# Fitting a minibinder to a Vibrio acetyltransferase domain

A surface that mixes aromatic rings with charged groups poses a chemical problem: a binder must cover the oily patches without stripping water from charges it cannot pair. This site on an N-acetyltransferase domain-containing protein from Vibrio is such a surface.

Target sequence: MLKKTTALSAEIDCSWQKQFKVSCNLYNGYSYDPHYWQKFSDLCAVFLYQSDGCTFISCPENLWDKIKHVQPSELERKLNNKQLFCEYDDVDYYLFNDGKINQDDGIISLSIESDLELLESFVSRMSEEDILKADFDLDSHFFYGIFDNKALVAVLASYCYKGKEPFESLSILVAPEARGKGYGKRLLAHLVSEVKSRQRKVRYRVNIENTPSIKLCQSLGFEAYSRQRIFTPE

Starting binder, 76 residues with three helices: MKRFVKNLRAQFEKLKREFGELGNERLVAKSQAYIEMADSLIEMIENGADRDYLKLILRVLINGRERLSDRLEVMQ

Predicted starting complex, target first:
């Protein structure tokens, strides 16, 4: 879906540009940064960010010299021909219009100071796979929980690292027995309301193949804006 | 994060040894590259590097370990 250029879309692109520390060599619509992936040069990785507003690419200079003339629409095919395959493919979703999302009285704010034992107990009920897929971390800044029959059954953790303002990212864990009851949607809607009081905006990052998570954020009006891909050798 | 990366590093060391016992020098070298990446990530964590960048590198390490483990299982 083509997005209008807005203050939000410009803010998103600017945040990525600052993170890349780009000395831009705009060529064929790319902004090239040889430094962002310097640590990955041993693996010949290619990082590609694409939005309506810009395209950033980082890769080893010798590879860049071979692909800088390739139209962005043909880039993946060219990389595949060079035995570089997409290993990571996430889309960032944002809420460009949030006028109908309200607070949820049934959601409880939790904290590490008061609720560490409760949160650790909850995490211990999750498989390692669930925790890794959600990128869930008790070293987050805000926690919100849903209780059912006096048991904590779902938790959202959110964070905004230094220099990433105003974009607050999140992870959600729902206990296996509580899945399919809309708890994830309720938690996300609550976070959208909560970030307004701290002048933040939610960045919902999700793997392009994670259809359930994509449907969840879309149901609240989130829209895809940018795509981040990493290509690595076979 | 740092403890998790050290655990991944140990897994890559084990993979490196096992590929060496199987005589696959290419996968020994690839395992070593991941070990070096894990060491760089630990250093960046200790130096307070950008957490979004750290998480991206961590995801690459996680995917790499899974892929090498799958390759080892097929070779055995």
């Amino acid at each position: 879906m083509l997005k209008k250029t807005t203050a939000l879309s410009a803010e998103i692109d600017c945040s990525w540009q600052k993170q890349f520390k780009v000395s831009c060599n705009l060529y064929n619509g790319y902004s090239y940064d040889p430094h962002y992936w310097q640590k990955f040069s041993d693996l010949c990785a290619v990082f590609l960010y694409q939005s309506d507003g810009c395209t950033f690419i980082s890769c080893p200079e010798n590879l860049w010299d071979k692909i800088k003339h390739v139209q962005p629409s043909e880039l993946e095919r060219k990389l595949n021909n060079k035995q570089l395959f997409c290993e990571y493919d996430d889309v960032d979703y944002y809420l460009f219009n949030d006028g109908k999302i309200n607070q949820d009285d049934g959601i409880i704010s939790l904290s590490i100071e008061s609720d560490l034992e409760l949160l650790e107990s909850f995490v211990s009920r999750m498989s390692e796979e669930d925790i890794l897929k959600a990128d869930f971390d008790l070293d987050s800044h805000f926690f919100y929980g849903i209780f059912d029959n006096k048991a904590l059954v779902a938790v959202l953790a959110s964070y905004c690292y230094k220099g990433k303002e105003p974009f607050e990212s999140l992870s959600i864990l729902v206990a296996p027995e509580a899945r399919g009851k809309g708890y994830g949607k309720r938690l996300l809607a609550h976070l959208v309301s909560e970030v307004k009081s701290r002048q933040r905006k939610v960045r919902y990052r999700v793997n392009i193949e994670n259809t359930p998570s994509i449907k969840l954020c879309q149901s609240l009006g989130f829209e895809a804006y940018s795509r981040q891909r990493i290509f690595t050798p076979e | 994060m740092k403890r998790f990366v050290k655990n991944l590093r140990a897994q890559f060391e084990k993979l490196k040894r096992e590929f060496g016992e199987l005589g696959n020098e290419r996968l020994v070298a690839k395992s070593q590259a991941y070990i070096e990446m894990a060491d760089s990530l630990i250093e960046m964590i200790e130096n307070g590097a950008d957490r979004d960048y750290l998480k991206l590198i961590l995801r690459v390490l996680i995917n790499g370990r899974e892929r090498l483990s799958d390759r080892l299982e097929v070779m055995q």

The structures and binding effects described here, however believable, are computed rather than measured. Each variant is made from, and compared with, the best binder so far, called the working design.

## R59->F

True or false: R59->F weakens predicted binding. True. On binder helix 3, R59 lies against target Y88 and forms a salt bridge with target D90. Phenylalanine cannot pair with that charge, which may explain the loss, though the variant has no reliable pose to inspect. R59 stays.

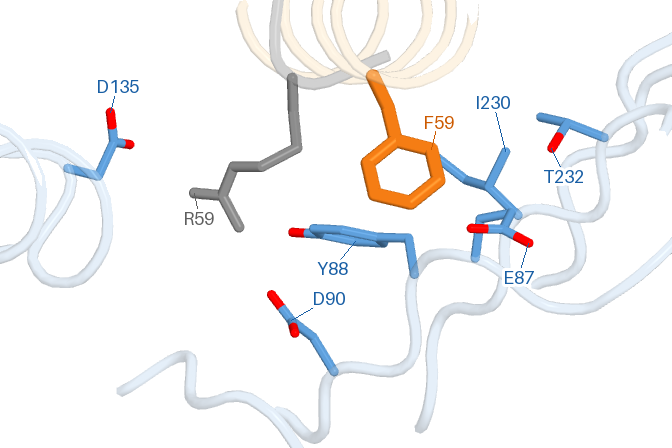
R59->F near target Y88 and D90, with the old side chain gray, the new one orange and target residues blue. In every panel, a dashed line is a polar contact in that particular model; the text counts only contacts that most of the models share.

## K55->N

Does K55->N weaken predicted binding? No, it is essentially unchanged. K55, on helix 3, forms a salt bridge with target D135, and asparagine offers a hydrogen bond instead. Binder A33 also gains contact with target L43. A neutral partner for D135 seems adequate, but the working design keeps K55.

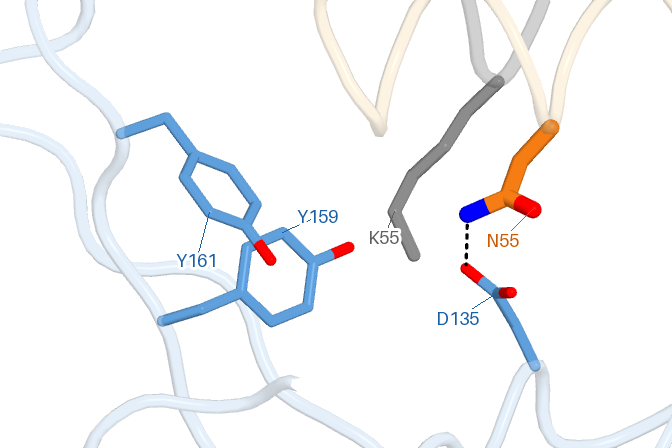
K55->N beside target D135, Y159 and Y161.

## V74->A

How does predicted affinity respond to V74->A? It holds steady. Neither side chain, near the end of helix 3, makes lasting contact with the target, so trimming it probably costs the interface nothing. V74 remains.

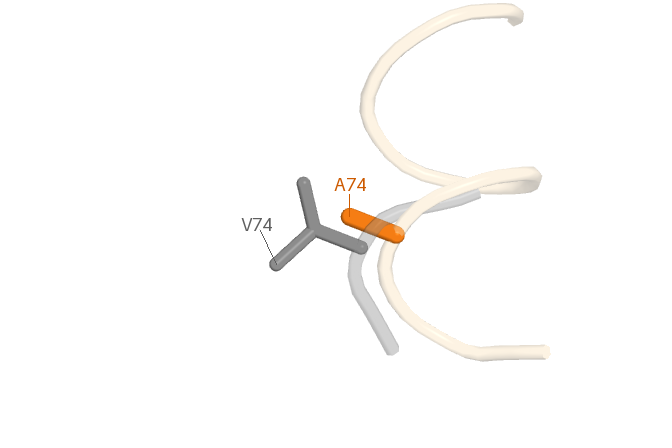
V74->A, with no target residue near enough to draw.

## D52->Y, K55->H and V60->F

True or false: D52->Y, K55->H and V60->F together weaken predicted binding. True. On helix 3, D52 pairs with target K164 and R203, K55 pairs with target D135, and V60 grazes target E87 and I230. Three rings may sacrifice salt bridges and crowd the interface, but no dependable pose emerges to test this. None is kept.

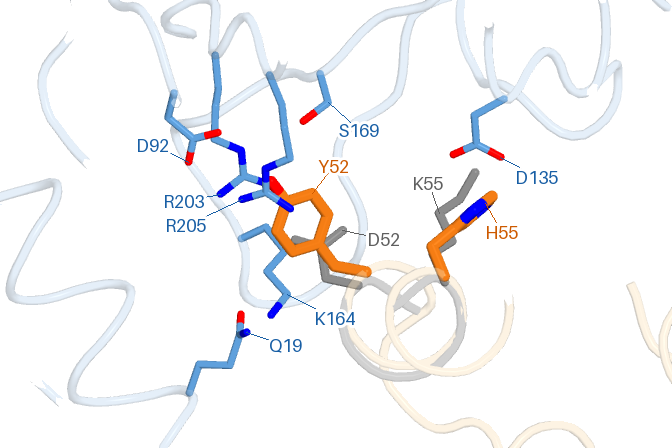
D52->Y and K55->H laid onto the earlier pose, near target D135, K164 and R203.

## L56->P

Does L56->P weaken predicted binding? No, it strengthens it greatly. Leucine on helix 3 touches target W37, Y88 and I230; proline exchanges W37 for F47 as the binder shifts. Binder loop residues G48 and D50 now engage target Y161, while binder R51 and Y53 lose their packing against target Y161 and Y36, respectively.

Proline lacks a backbone amide hydrogen and often disrupts helices. Here it may reshape the early part of helix 3 so that the neighbouring loop sits better. This becomes the working design.

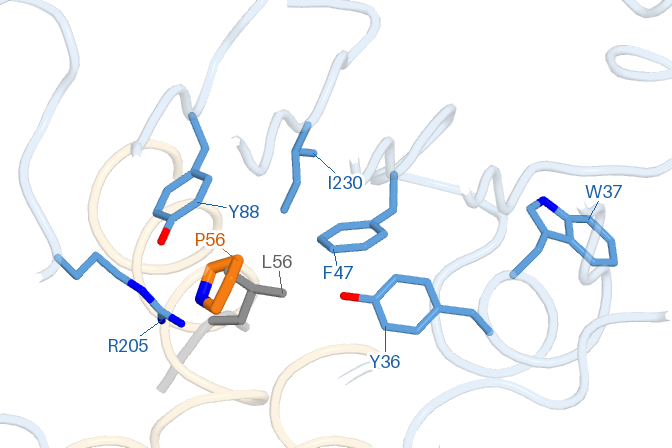
L56->P among target W37, F47, Y88 and I230.

## M37->L, K55->R and P56->L

What do M37->L, K55->R and P56->L do to predicted affinity? It falls. L37, on helix 2, still covers target F40 and L43, and R55 still pairs with target D135. L56, however, touches target W37 in place of F47 and Y88, and the shifted binder loses its loop contacts with target Y161. Given the previous variant, losing proline is the likeliest cause. All three are dropped.

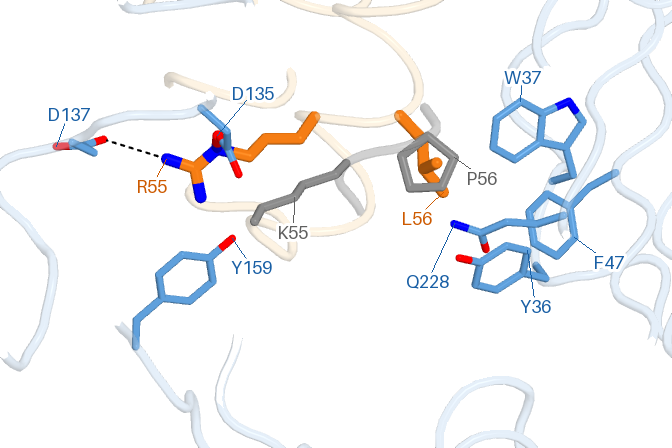
P56->L and K55->R near target W37, F47 and D135.

## Y53->F and G64->Y

True or false: Y53->F with G64->Y weakens predicted binding. False, it strengthens. Both lie on helix 3. F53 keeps its packing against target S15, W16 and Q19 but gives up hydrogen bonds to target S15 and R203. Where glycine had no stable contact, Y64 reaches target E87 and T232, hydrogen bonding to the latter. The added surface plausibly helps, though this variant alone cannot divide the credit. Both are carried forward.

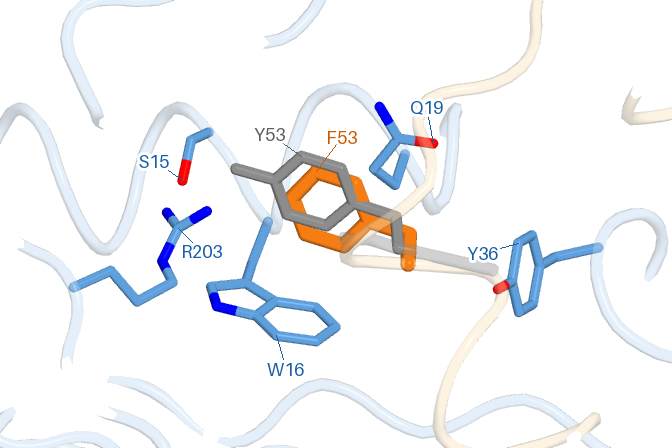
Y53->F beside target S15, W16, Q19 and R203.

## E36->D, I57->Y and R59->P

Do E36->D, I57->Y and R59->P weaken predicted binding? Yes, severely. D36, on helix 2, only brushes target F40. On helix 3, Y57 keeps target W37 but trades F40 for I230, and P59 loses arginine's hydrogen bond to the target L132 backbone. Binder N63 also releases the target E87 backbone. A second proline may distort the helix, although no change is isolated. The working design stands.

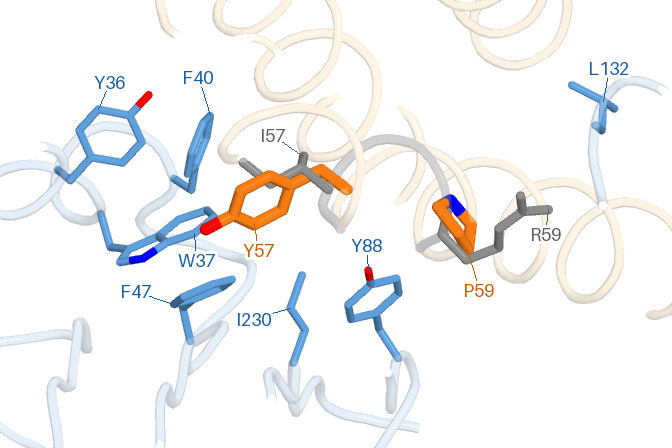
I57->Y and R59->P near target W37, F40, Y88 and L132.

## D52->Y

How does D52->Y alone affect predicted affinity? It falls. Aspartate forms a salt bridge with target R203 and hydrogen bonds with target S169 and R205. Tyrosine instead lies among target Y88, D90, R205, Q228 and I230 in a shifted pose, and binder G48 and R51 lose hydrogen bonds. The new packing apparently cannot replace the polar network around a small acid. D52 stays.

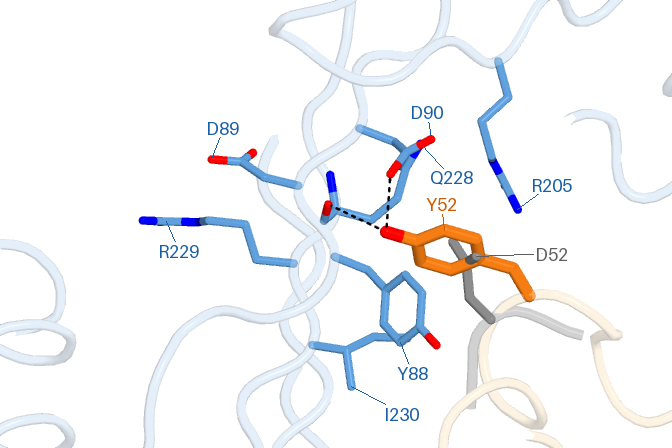
D52->Y near target Y88, D90 and Q228, with the old binder laid onto the new pose.

## L41->Q, D50->I and Y64->F

True or false: L41->Q, D50->I and Y64->F weaken predicted binding. True. Position 41, on helix 2, has no lasting target contact either way. In the loop, I50 touches target K164 as well as Y161, and nearby hydrogen bonds rearrange. F64 keeps its packing but cannot hydrogen bond to target T232. The contacts single out no cause, and the variant is set aside.

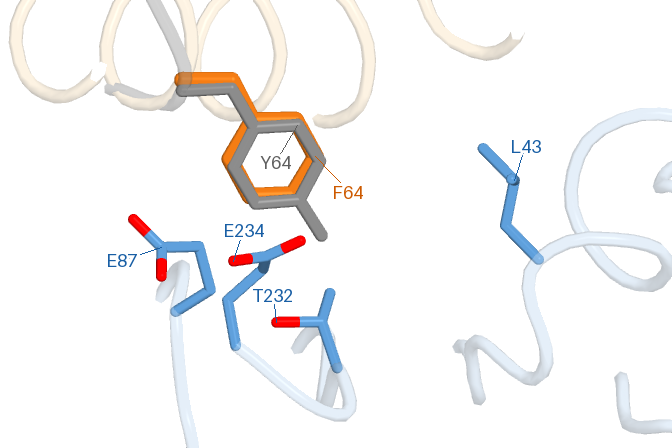
Y64->F beside target E87, T232 and E234.

## F53->Y

Does F53->Y weaken predicted binding? No, it barely shifts. The hydroxyl restores hydrogen bonds to target S15 and R203, perhaps only repaying the cost of leaving water, while binder Y64 loses its bond to target T232. Since either ring serves at 53, the earlier gain probably comes from G64->Y. The working design keeps F53.

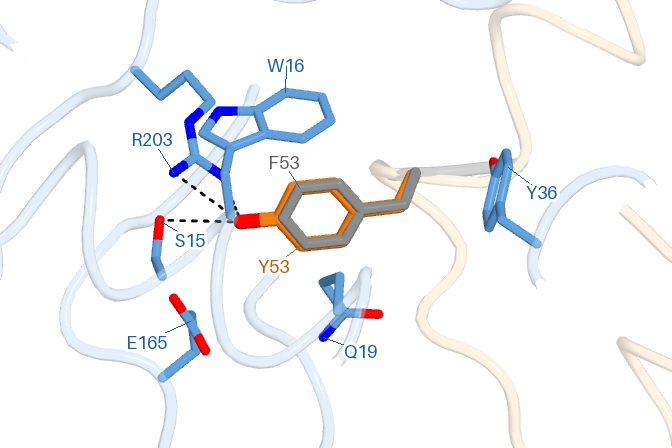
F53->Y beside target S15, W16, Q19 and R203.

## M37->L, K55->H and P56->V

What happens to predicted affinity with M37->L, K55->H and P56->V? It falls sharply. The original residues cover target F40 and L43, pair with target D135 and touch target Y88, respectively. Losing proline's shape and lysine's charge could both matter, but the variant finds no trustworthy pose, leaving the cause uncertain. It is discarded.

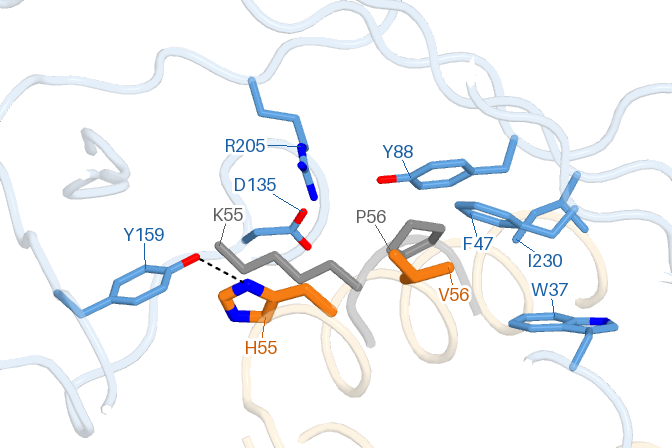
K55->H and P56->V near target F47, Y88 and D135.

## D52->G and R59->P

True or false: D52->G with R59->P weakens predicted binding. True, and by a wide margin. Glycine removes the carboxylate that holds target S169 and R203, and proline removes the side chain that reaches target L132. Both can also destabilize helices. With no convincing pose, these explanations remain inferences. Neither change is kept.

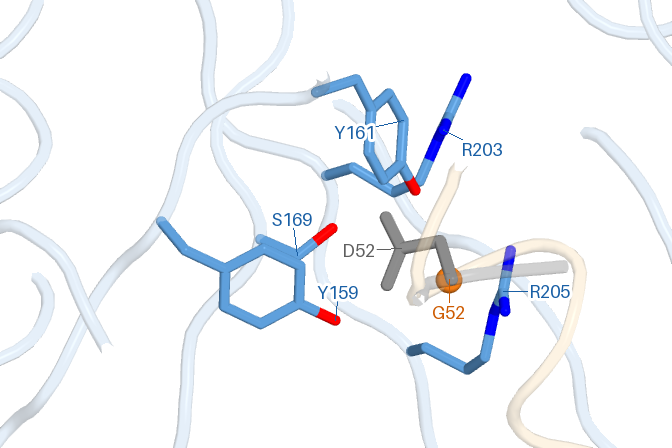
D52->G near target S169, R203 and R205.

## P56->L and Y64->F

Do P56->L and Y64->F weaken predicted binding? Yes, greatly. Leucine touches target F47, Y88 and I230, yet binder G48 and D50 again let go of target Y161. F64 also loses the hydrogen bond to target T232. Either change may contribute, but the pattern suggests that proline matters more for positioning the backbone than for its own packing. The working design is unchanged.

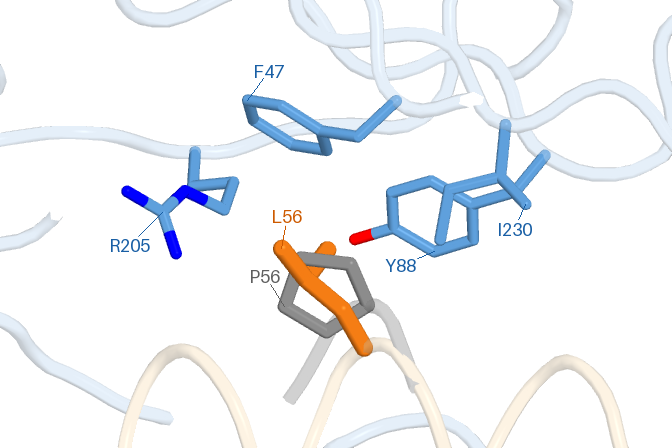
P56->L among target F47, Y88 and I230.

## P56->L, I57->V and Y64->G

Where does predicted affinity go with P56->L, I57->V and Y64->G? It drops steeply. V57 retains contact with target W37 and F40, but G64 abandons target T232 and scarcely reaches E87. With L56, the loop contacts to target Y161 vanish once more. Losses at two separate parts of the interface probably add up. None is adopted.

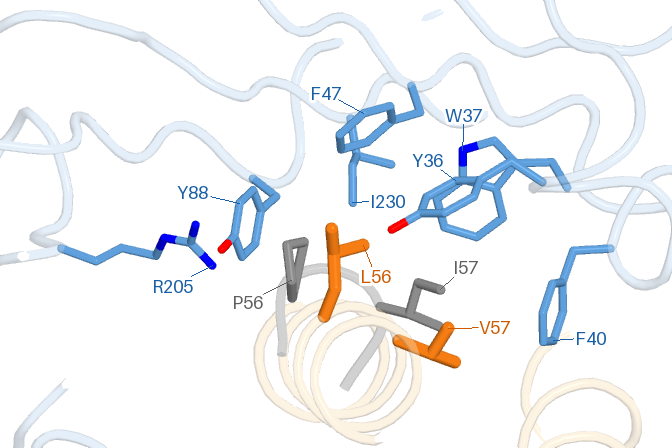
P56->L and I57->V near target W37, F40, F47 and I230.

## M1->R

True or false: M1->R weakens predicted binding. True. At the binder's N-terminus, a backbone hydrogen bond to target D137 gives way to salt bridges with target D135 and D137. These look favorable, so the contacts do not readily explain the decline. M1 stays.

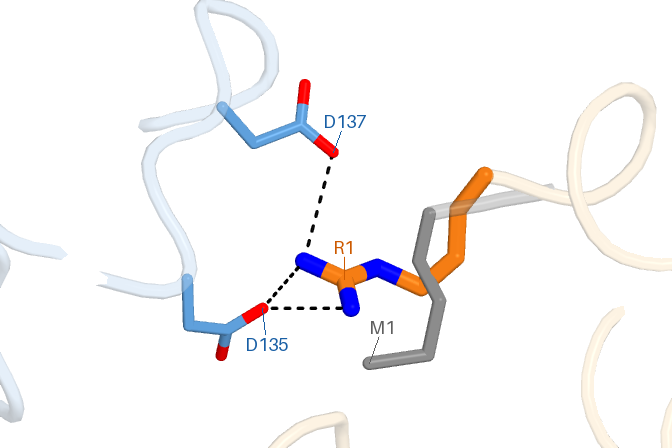
M1->R beside target D135 and D137.

## S40->E, M44->K and I57->Y

Do S40->E, M44->K and I57->Y weaken predicted binding? No, they strengthen it. On helix 2, serine bonds to the backbone of target K39, whereas E40 reaches those of target Q38, K39 and F40. These begin a helix, where free amide groups suit a carboxylate. K44 leaves target K39 and F40 for Y36 and W37, bonding to the Y36 backbone.

On helix 3, Y57 keeps target W37 and F40, adds F47 and I230, and hydrogen bonds to W37. The same tyrosine appears in an earlier, much poorer variant, so its value may depend on its companions. All three enter the working design, sharing the credit.

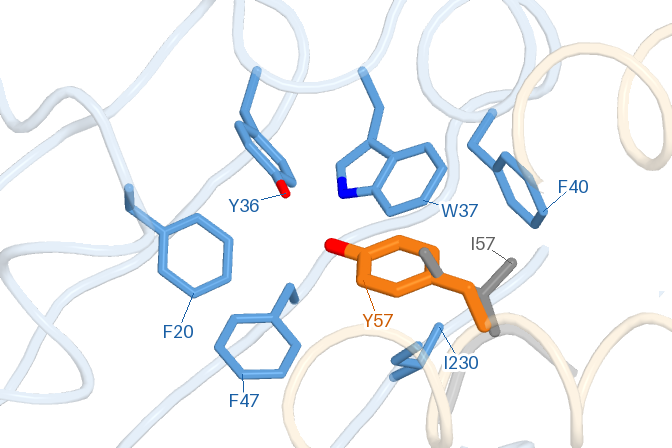
I57->Y among target W37, F40, F47 and I230.

## K30->D, P56->V and V60->S

How does predicted affinity respond to K30->D, P56->V and V60->S? It falls heavily. On helix 2, D30 loses lysine's salt bridge with target E234. S60 gives up valine's packing against target E87 and I230, and V56 leaves target F47 while gaining L43, C44 and T232 in a different pose. Altered charge, packing and backbone shape may all contribute. The variant is rejected.

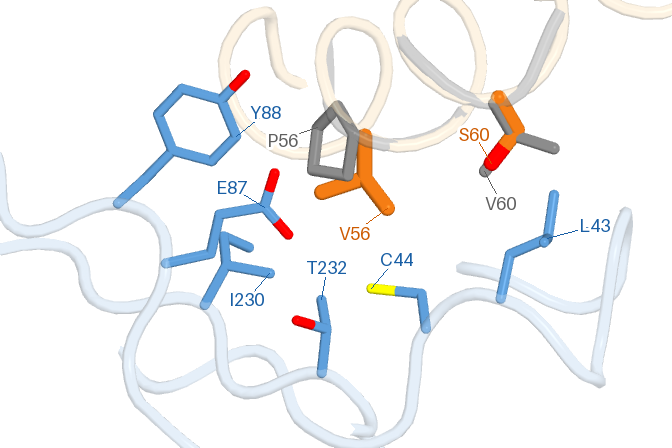
P56->V and V60->S near target L43, Y88 and I230, with the old binder laid onto the new pose.

## What this target wants from a binder

The best design carries S40->E, M44->K, Y53->F, L56->P, I57->Y and G64->Y. It is predicted to bind far better than the start, with a confidently modelled interface.

Final sequence: MKRFVKNLRAQFEKLKREFGELGNERLVAKSQAYIEMADELIEKIENGADRDFLKPYLRVLINYRERLSDRLEVMQ

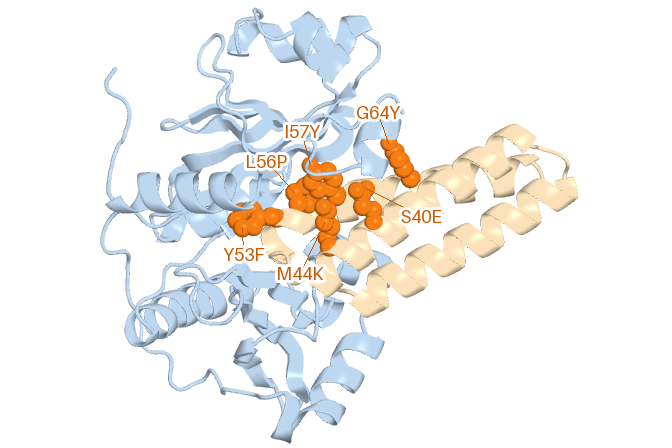
The final complex, with the target pale blue, the binder pale orange and side chains that differ from the start as orange spheres.

The predictions favor an interface carried by helix 3. Proline at 56, against target F47, Y88 and I230, is the clearest preference. Around it they favor aromatic rings: phenylalanine or tyrosine at 53 beside target W16, and tyrosine at 64 beside target T232. Tyrosine at 57 fits the target's aromatic cluster when accompanied by helix 2 residues E40 and K44, which bond to the target backbone.

At the polar margins, they favor a small acid at 52 for target R203, arginine at 59 along target Y88, and lysine or asparagine at 55 for target D135. They argue against replacing P56, placing tyrosine at 52 or phenylalanine at 59, and adding arginine at 1; combinations containing proline at 59 also fare poorly. Extra contacts alone do not ensure higher predicted affinity, especially when the binder's loop loses its hold on target Y161.